# Reading a Two-Helix Interface: A Minibinder on an LRAT Domain-Containing Protein

## The starting design and how it sits

The target is an LRAT domain-containing protein from Alteromonadaceae, possibly a single domain of it. The binder is a minibinder of 71 residues.

Target sequence: MPIPLLWLGAGLAAGYSALRYADKEHANRQSMGASPGTTTTPVAPVDGSIVCCGIYGVFEHTGIWVDGRIIELAGNGLVRAVSPERFLQHRSGEHIFVACNEAGEPLAEDAVACRAAHKVYTYMPYNLIDNNCHQLCASLITDSQASLTGFGELNNLMAACYQSKVFWQPAVWDAGRHVF

Starting design: SSEELYKAVMKFAQAKYQFLIDQYEEAAEEDDDEDSPKAKYLKKQIKETKEFMKFMKENKEEVLALFAALQ

The predicted pose of the binder on its target:
Amino acid sequence: MPIPLLWLGAGLAAGYSALRYADKEHANRQSMGASPGTTTTPVAPVDGSIVCCGIYGVFEHTGIWVDGRIIELAGNGLVRAVSPERFLQHRSGEHIFVACNEAGEPLAEDAVACRAAHKVYTYMPYNLIDNNCHQLCASLITDSQASLTGFGELNNLMAACYQSKVFWQPAVWDAGRHVF
Amino acid sequence: SSEELYKAVMKFAQAKYQFLIDQYEEAAEEDDDEDSPKAKYLKKQIKETKEFMKFMKENKEEVLALFAALQ
């Protein structure tokens, strides 16, 4: 694996959460109405949408959708805006998923999009536990320093903040790239 | 410790592998089509998960060194 440190970072956070919070991880799955890849209805993200893609088929990488770009925390600690294609680069799968409610509407707020845009080109020290990609999304959603490490915890936070179970739907971001 | 973290990652990966297999079997049964777009996506995820676990097992000492460096 040519860039294993960045990719293993998400895996380490998920594994550490599973080690410490086995019962909590089970409860975290109850906030997901549909896991990524288990639904087929495509949804177009809107500004402030939370999006994800797979890492090695095992883990998830998350970011915030703004104006056709995805704002993410890179492994070097840079908060950056990347194209959907670059968001998928060196990651598993060819699909991006967007967090929705049961009606298929994206879980999104304009304030989240605005906060995400203001973070671009800032640095957050990348840390497996304190400052991973899920932590960036959580802090933007809550406008606060949320203490979480895993994808399941992020889903719980989204469910609480948006008062909805989270249904991960295939994202429509480029014609012909979202074949389900 | 690095060994505990390795075991936790492998346990998590094995659980995800089983979950993906269960989802694939449900999709293939519901659609009566082992090659539907959903089933194809799930098969690819299953393959990648298997490859990840194989990589972790074959390179365990290097992975443990990486984990130690990250802590």
């Amino acid at each position: 694996m040519p860039i294993p440190l960045l990719w293993l970072g998400a895996g380490l956070a998920a594994g550490y959460s599973a080690l410490r919070y086995a019962d909590k991880e089970h409860a975290n799955r109850q906030s997901m109405g549909a896991s990524p890849g288990t639904t087929t209805t495509p949804v177009a993200p809107v500004d402030g949408s939370i999006v994800c893609c797979g890492i090695y088929g095992v883990f998830e990488h998350t970011g915030i959708w703004v104006d056709g770009r995805i704002i993410e925390l890179a492994g070097n600690g840079l908060v950056r805006a990347v194209s959907p294609e670059r968001f998928l680069q060196h990651r598993s799968g060819e699909h991006i998923f967007v967090a929705c409610n049961e009606a298929g509407e994206p879980l999104a707020e304009d304030a989240v999009a605005c906060r995400a845009a203001h973070k671009v080109y800032t640095y957050m020290p990348y840390n497996l536990i304190d400052n991973n990609c899920h932590q960036l999304c959580a802090s933007l959603i809550t406008d606060s320093q949320a203490s979480l490490t895993g994808f399941g915890e992020l889903n719980n936070l989204m469910a609480a903040c948006y008062q909805s179970k989270v249904f991960w739907q295939p994202a429509v971001w480029d014609a012909g790239r979202h074949v389900f | 410790s690095s060994e505990e973290l390795y075991k936790a990652v492998m346990k998590f990966a094995q659980a995800k592998y089983q979950f993906l297999i269960d989802q694939y079997e449900e999709a293939a049964e519901e659609d009566d089509d082992e090659d539907s777009p959903k089933a194809k996506y799930l098969k690819k995820q299953i393959k990648e998960t298997k490859e990840f676990m194989k990589f972790m097992k074959e390179n365990k000492e290097e992975v443990l060194a990486l984990f130690a460096a990250l802590q």

Everything here, structures and binding outcomes alike, is a computed estimate, and only experiments could confirm it.

The binder lays two helices against the target. Along its first helix, Leu5, Val9 and Phe12 form a greasy stripe. Leu5 and Val9 meet the target's first helix at Leu12, with Leu5 also reaching Tyr16, while Phe12 rests on the target's strand residues Val58 and Phe59. The binder's Lys16 pairs its positive charge with the target's Glu60.

The binder's second helix begins near the target's Thr38 loop, where Lys38 hydrogen-bonds to the backbone of the target's Thr38. Further along, Tyr41 sits among the target's Gly37, His95, Phe97 and Phe180. Glu48 hydrogen-bonds to the target's Ser92, and Phe52 covers the target's Tyr56, Val58 and Phe59. The helix ends with Leu66, Phe67 and Leu70 against the target's first helix.

## The strand at Val58 and the loops beside it

Problem: Hey, alanine 13 to valine together with phenylalanine 52 to tyrosine: good idea or bad idea for binding?

Solution: Bad idea; predicted binding drops by a large margin, and the current lead stays the starting design. Before the change, the binder's Ala13 touches the target's Val58, and Phe52 lies across the target's Tyr56, Val58 and Phe59. Afterwards the model cannot place the binder with confidence, so there are no new contacts to compare. Tyrosine's added polar hydroxyl may suit this greasy patch poorly, but the two substitutions arrive together and the blame cannot be divided.

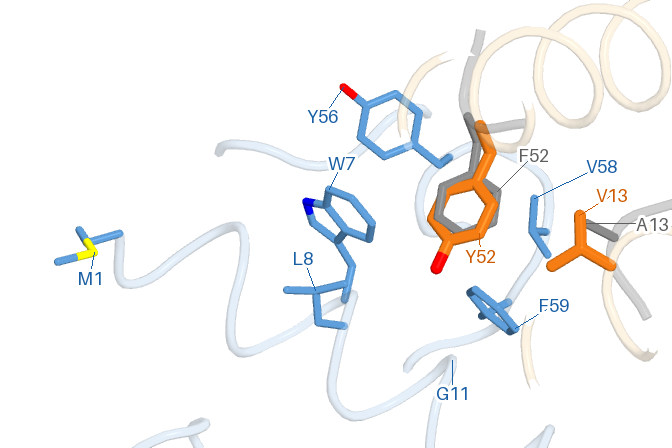
Close-up of phenylalanine 52 to tyrosine and alanine 13 to valine, with the old side chains in gray, the new ones in orange and target residues including Tyr56, Val58 and Phe59 in blue. The close-ups each come from a single predicted structure, whose polar contacts are dashed; only those that persist from model to model count as bonds in the text.

Problem: Will the target be bound less tightly after tyrosine 41 to tryptophan and glutamate 48 to aspartate?

Solution: Yes, much less tightly, according to the prediction, so the starting design remains the current lead. The binder's Tyr41 begins in contact with the target's Gly37, His95, Phe97 and Phe180, while Glu48 hydrogen-bonds to the target's Ser92. The changed design has no reliable predicted placement. Tryptophan is bulkier than tyrosine and may be too large for this site. Aspartate keeps the charge on a shorter side chain, and its share of the loss is unknown.

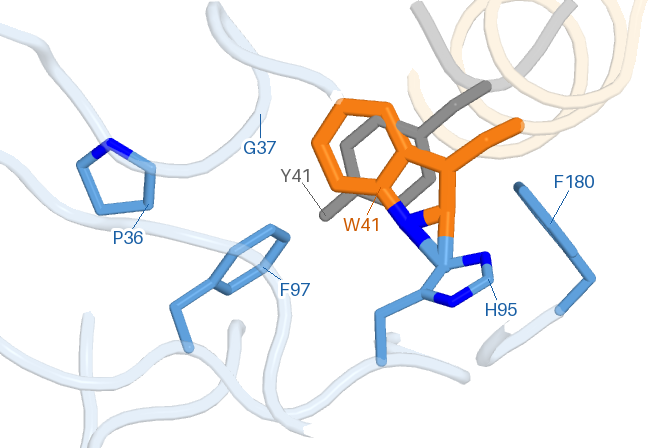
Close-up of tyrosine 41 to tryptophan, with the target's Gly37, His95, Phe97 and Phe180 drawn.

Problem: Does predicted binding go down after glutamine 45 to lysine?

Solution: Yes, it goes down, and the predicted fall is large. The current lead does not change. The binder's Gln45 makes only slight contact with the target's Gly57, Ser92 and Gly93, and the lysine version cannot be placed confidently. Lysine brings a positive charge and a longer side chain, either of which might disturb the fit. Still, contacts this light do not explain so large a loss.

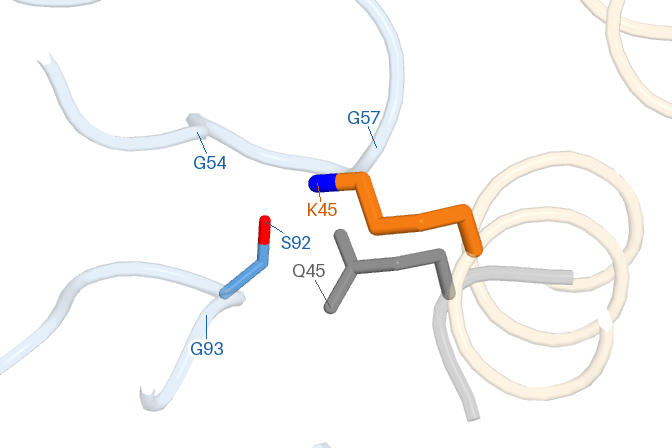
Close-up of glutamine 45 to lysine, with the target's Gly57, Ser92 and Gly93 among the residues drawn.

Problem: Is the effect of tyrosine 41 to glutamate plus glutamine 45 to leucine on affinity positive, negative or null?

Solution: Negative, and strongly so in the prediction; the starting design is still the current lead. At position 41 the binder gives up an aromatic ring that touches the target's Gly37, His95, Phe97 and Phe180. Glutamate is charged and has no ring, which probably suits that partly aromatic setting badly. Leucine replaces the lightly touching Gln45 in the same design, so neither substitution can be judged alone. Once again, no dependable placement emerges.

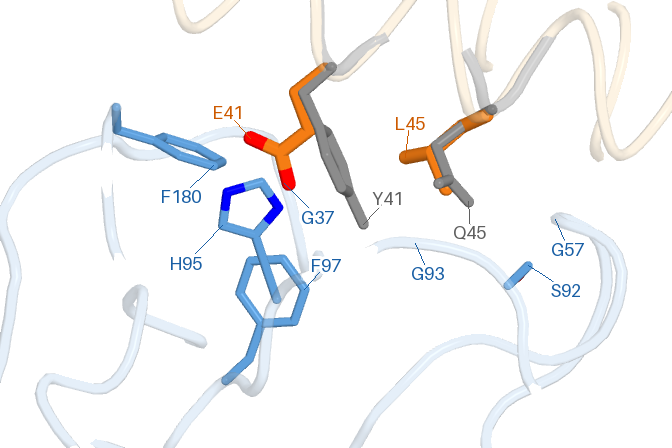
Close-up of tyrosine 41 to glutamate and glutamine 45 to leucine, laid onto the earlier design's pose, with the target's Gly37, Ser92, His95, Phe97 and Phe180 among the residues drawn.

## The middle of the binder's second helix

Problem: Hey, leucine 42 to serine with phenylalanine 52 to leucine: good idea or bad idea for binding?

Solution: Bad idea; the model predicts a large drop, and the current lead is kept. The binder's Leu42 only grazes the target's Gly37, whereas Phe52 covers Tyr56, Val58 and Phe59 of the target. Leucine at 52 is still greasy but lacks the flat ring, a plausible part of the problem. Because serine 42 comes along with it, that remains a suspicion. The model gives no confident placement here either.

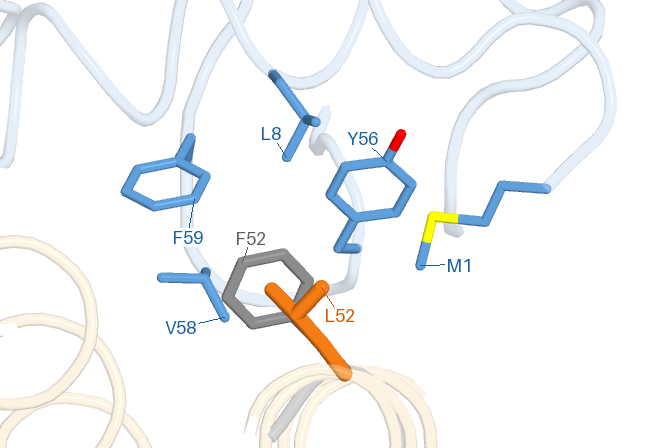
Close-up of phenylalanine 52 to leucine, laid onto the earlier design's pose, with the target's Tyr56, Val58 and Phe59 among the residues drawn.

Problem: Will the target be bound less tightly after leucine 20 to asparagine and glutamate 48 to alanine?

Solution: No, more tightly, by a plain predicted margin. Both substitutions are carried forward in the new current lead. The contacts do not explain the gain. Alanine 48 loses the hydrogen bond to the target's Ser92 and keeps only light touches on Tyr56, Gly57 and Ser92. Asparagine 20, like the leucine before it, just brushes the target's Gly57. The binder's Lys16 even loses its hydrogen bonds to the backbone of the target's Gly57 and Val58. Which substitution helps is not resolved.

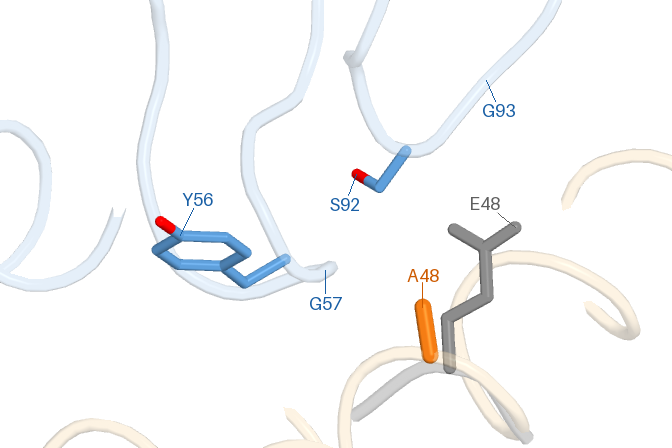
Close-up of glutamate 48 to alanine, with the target's Tyr56, Gly57, Ser92 and Gly93 drawn.

Problem: With phenylalanine 52 to isoleucine as the only change, does predicted binding go down?

Solution: Yes, it goes down by a large predicted margin, and the current lead stands. This design tests position 52 alone. Isoleucine is greasy, like phenylalanine, but has no aromatic ring to spread over the target's Tyr56, Val58 and Phe59. The likely lesson is that being greasy is not enough here and the ring matters. The model finds no trustworthy placement for the isoleucine version.

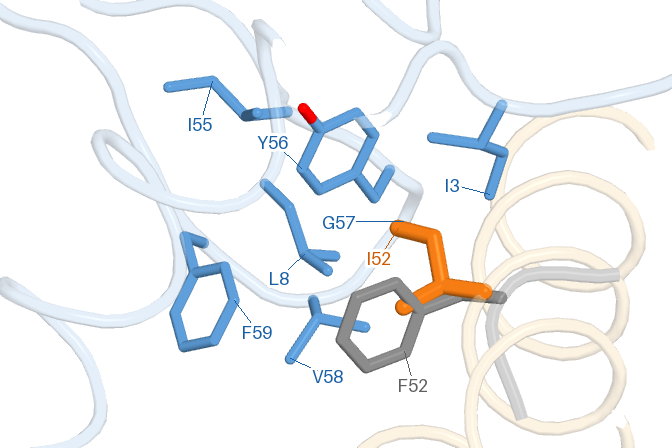
Close-up of phenylalanine 52 to isoleucine, laid onto the earlier design's pose, with the target's Ile3, Tyr56, Val58 and Phe59 among the residues drawn.

Problem: Is the effect of phenylalanine 55 to threonine on affinity positive, negative or null?

Solution: Null; predicted binding is about level, and the substitution is not carried forward. The binder's Phe55 touches the target's Ile3 and Leu5, and the smaller threonine keeps only Ile3. One plausible reading is that the contact with Leu5 contributes little to the predicted binding.

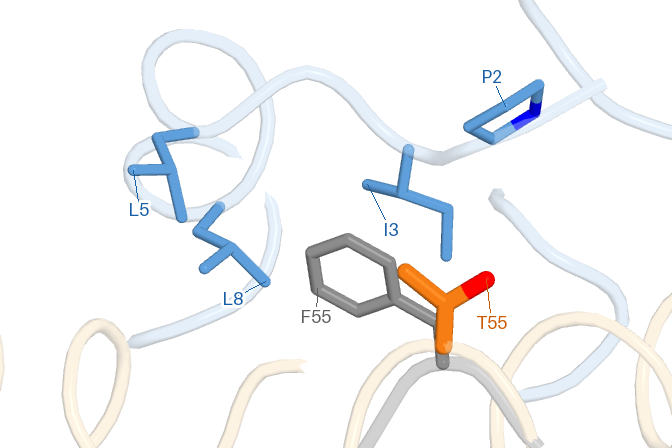
Close-up of phenylalanine 55 to threonine, with the target's Pro2, Ile3, Leu5 and Leu8 drawn.

## The Thr38 loop and Phe180

Problem: Hey, lysine 38 to arginine: good idea or bad idea for binding?

Solution: Good idea; predicted affinity rises plainly, and arginine 38 joins the current lead. Like lysine, it hydrogen-bonds to the backbone of the target's Thr38 and lies against Thr38 and Thr40. It also reaches the target's Phe180. Arginine's larger, flat charged group can rest against an aromatic ring, which may account for the gain. Elsewhere, the binder's Asn20 now hydrogen-bonds to the backbone of the target's Gly57.

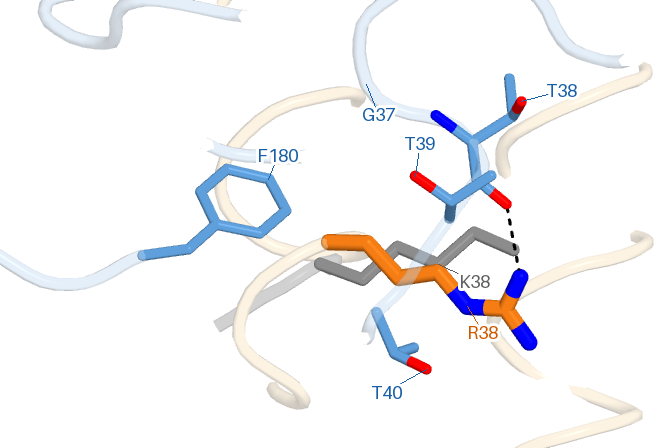
Close-up of lysine 38 to arginine, with the target's Thr38, Thr40 and Phe180 among the residues drawn.

Problem: Will the target be bound less tightly after arginine 38 to lysine and alanine 48 to glutamine?

Solution: Yes, less tightly, by a plain predicted margin, so the current lead keeps arginine and alanine. Lysine 38 retains its hydrogen bond to the target's Thr38 but loses Phe180. Glutamine 48 gains hydrogen bonds to the target's Ser92, yet these do not rescue the design. Going back to lysine alone would restore the previous, weaker-predicted lead, so glutamine's own effect is unclear.

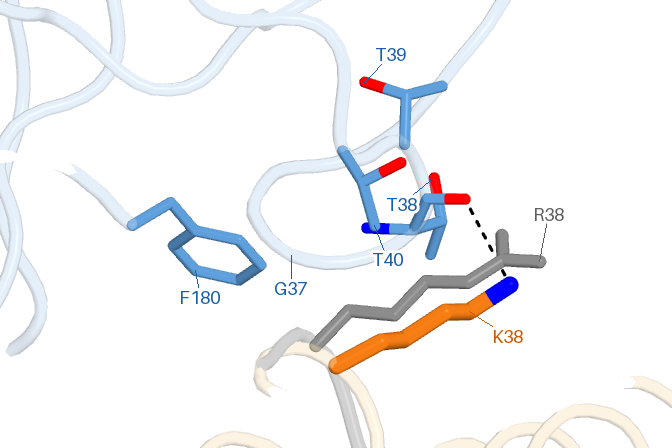
Close-up of arginine 38 to lysine, with the target's Thr38, Thr40 and Phe180 among the residues drawn.

Problem: After arginine 38 to proline and alanine 48 to leucine, does predicted binding go down?

Solution: Yes, it goes down plainly in the prediction, and the current lead is unchanged. Proline 38 still touches the target's Thr38, Thr40 and Phe180, but the hydrogen bond to Thr38 is gone. Proline's side chain cannot make that bond, a likely part of the loss. Leucine 48 gains firmer contact with the target's Tyr56 and Ser92 without saving the design, and its separate effect is unknown.

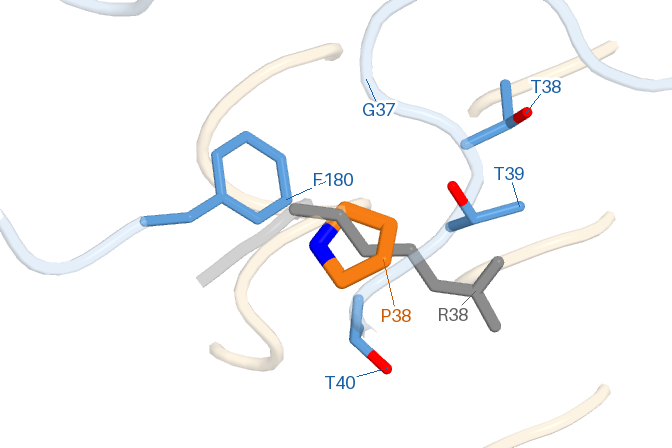
Close-up of arginine 38 to proline, with the target's Thr38, Thr40 and Phe180 among the residues drawn.

## The binder's first helix and the far end of its second

Problem: Is the effect of phenylalanine 12 to glutamate on affinity positive, negative or null?

Solution: Negative; predicted binding falls plainly, and phenylalanine stays in the current lead. The binder's Phe12 rests on the target's Ala18, Val58 and Phe59, while glutamate only brushes the last two. A negative charge probably fits poorly against such a greasy surface. A new hydrogen bond from the binder's Gln45 to the target's Ser92 does not make up for it.

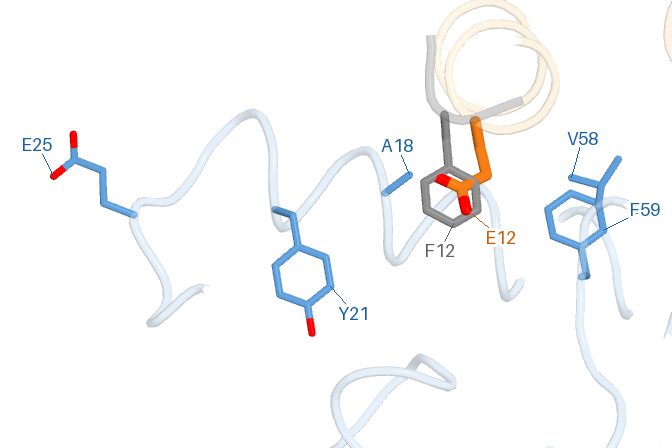
Close-up of phenylalanine 12 to glutamate, with the target's Ala18, Val58 and Phe59 among the residues drawn.

Problem: Hey, glutamate 62 to aspartate with leucine 66 to methionine: good idea or bad idea for binding?

Solution: Neither, really; predicted binding holds steady, and the current lead is kept. The binder's Glu62 loses its light touch on the target's Leu5 when shortened to aspartate. Methionine 66 keeps Leu8 of the target but lets go of Leu12. Methionine is also greasy and of similar size, which may be why the pair costs so little.

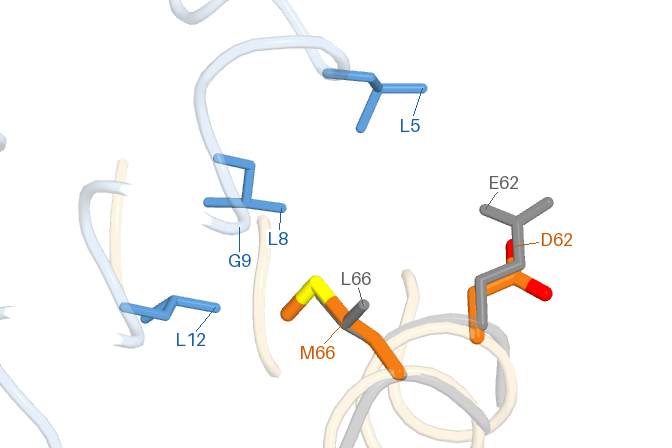
Close-up of leucine 66 to methionine and glutamate 62 to aspartate, with the target's Leu5, Leu8, Gly9 and Leu12 drawn.

Problem: Will the target be bound less tightly after glutamate 62 to aspartate alone?

Solution: No, about equally tightly, by the model's estimate, and the current lead does not change. Aspartate has the same charge and gives up only a slight contact with the target's Leu5, so a small effect is unsurprising. Gln45 of the binder gains hydrogen bonds to the target's Ser92, while Phe55 loses Leu5.

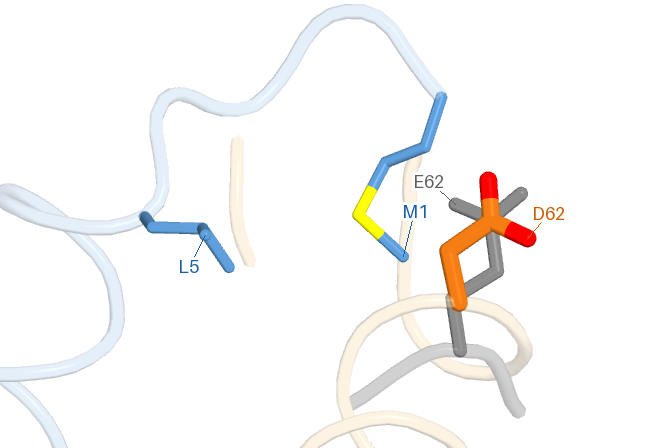
Close-up of glutamate 62 to aspartate, with the target's Met1 and Leu5 drawn.

Problem: Does predicted binding go down after threonine 49 to alanine and leucine 66 to methionine?

Solution: No, it stays about level in the prediction, and neither substitution is carried forward. Alanine 49 loses the side-chain hydrogen bond to the backbone of the target's Gly57, but the backbone-to-backbone hydrogen bond with Tyr56 remains. That surviving bond may soften the change. Methionine 66 touches the target's Leu5 and Leu8. The binder's Lys44 also loses its salt bridge with the target's Glu94, with no clear predicted penalty overall.

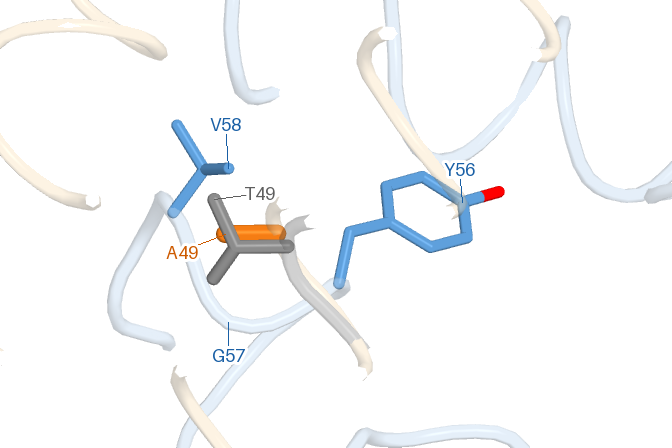
Close-up of threonine 49 to alanine, with the target's Tyr56, Gly57 and Val58 drawn.

## The final design and what this target wants

The best design overall carries asparagine 20, arginine 38 and alanine 48, and is predicted to bind far better than the starting design.

Final design: SSEELYKAVMKFAQAKYQFNIDQYEEAAEEDDDEDSPRAKYLKKQIKATKEFMKFMKENKEEVLALFAALQ

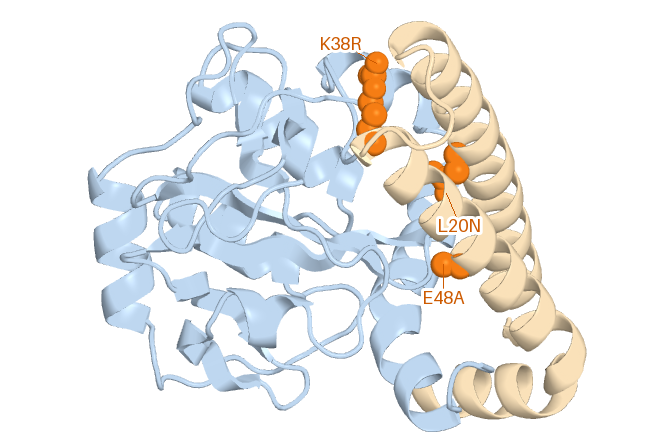
The whole final complex, with the target in pale blue, the binder in pale orange and the side chains that differ from the start as orange spheres.

The predictions favor a binder that covers the target's Val58 and Phe59 with aromatic, greasy side chains. Phenylalanine is the best choice tried at binder positions 12 and 52. Glutamate at 12 and isoleucine at 52 each lower predicted binding on their own; tyrosine and leucine at 52 also fail, but only in paired designs.

At position 38, they favor a long, positively charged side chain that bonds to the backbone of the target's Thr38 and also reaches Phe180. Arginine does both and is predicted to beat lysine. Proline loses the bond, though it was tried only alongside another change.

Tyrosine at 41 is worth keeping beside the target's His95, Phe97 and Phe180, with the caution that its replacements were never tested alone. Glutamine at 45 should not become lysine, even though its contacts look minor.

Near the target's Ser92, more contact is not reliably better. Alanine at 48 arrives in an improved design despite losing a hydrogen bond, but asparagine 20 comes with it and the credit stays shared. Positions 55 and 62 tolerate the single changes tried, and the paired changes at 49 and 66 make little predicted difference.

Above all, the predictions advise against putting charge on the greasy strand surface, giving up the ring at 52, or judging a substitution by its number of contacts alone.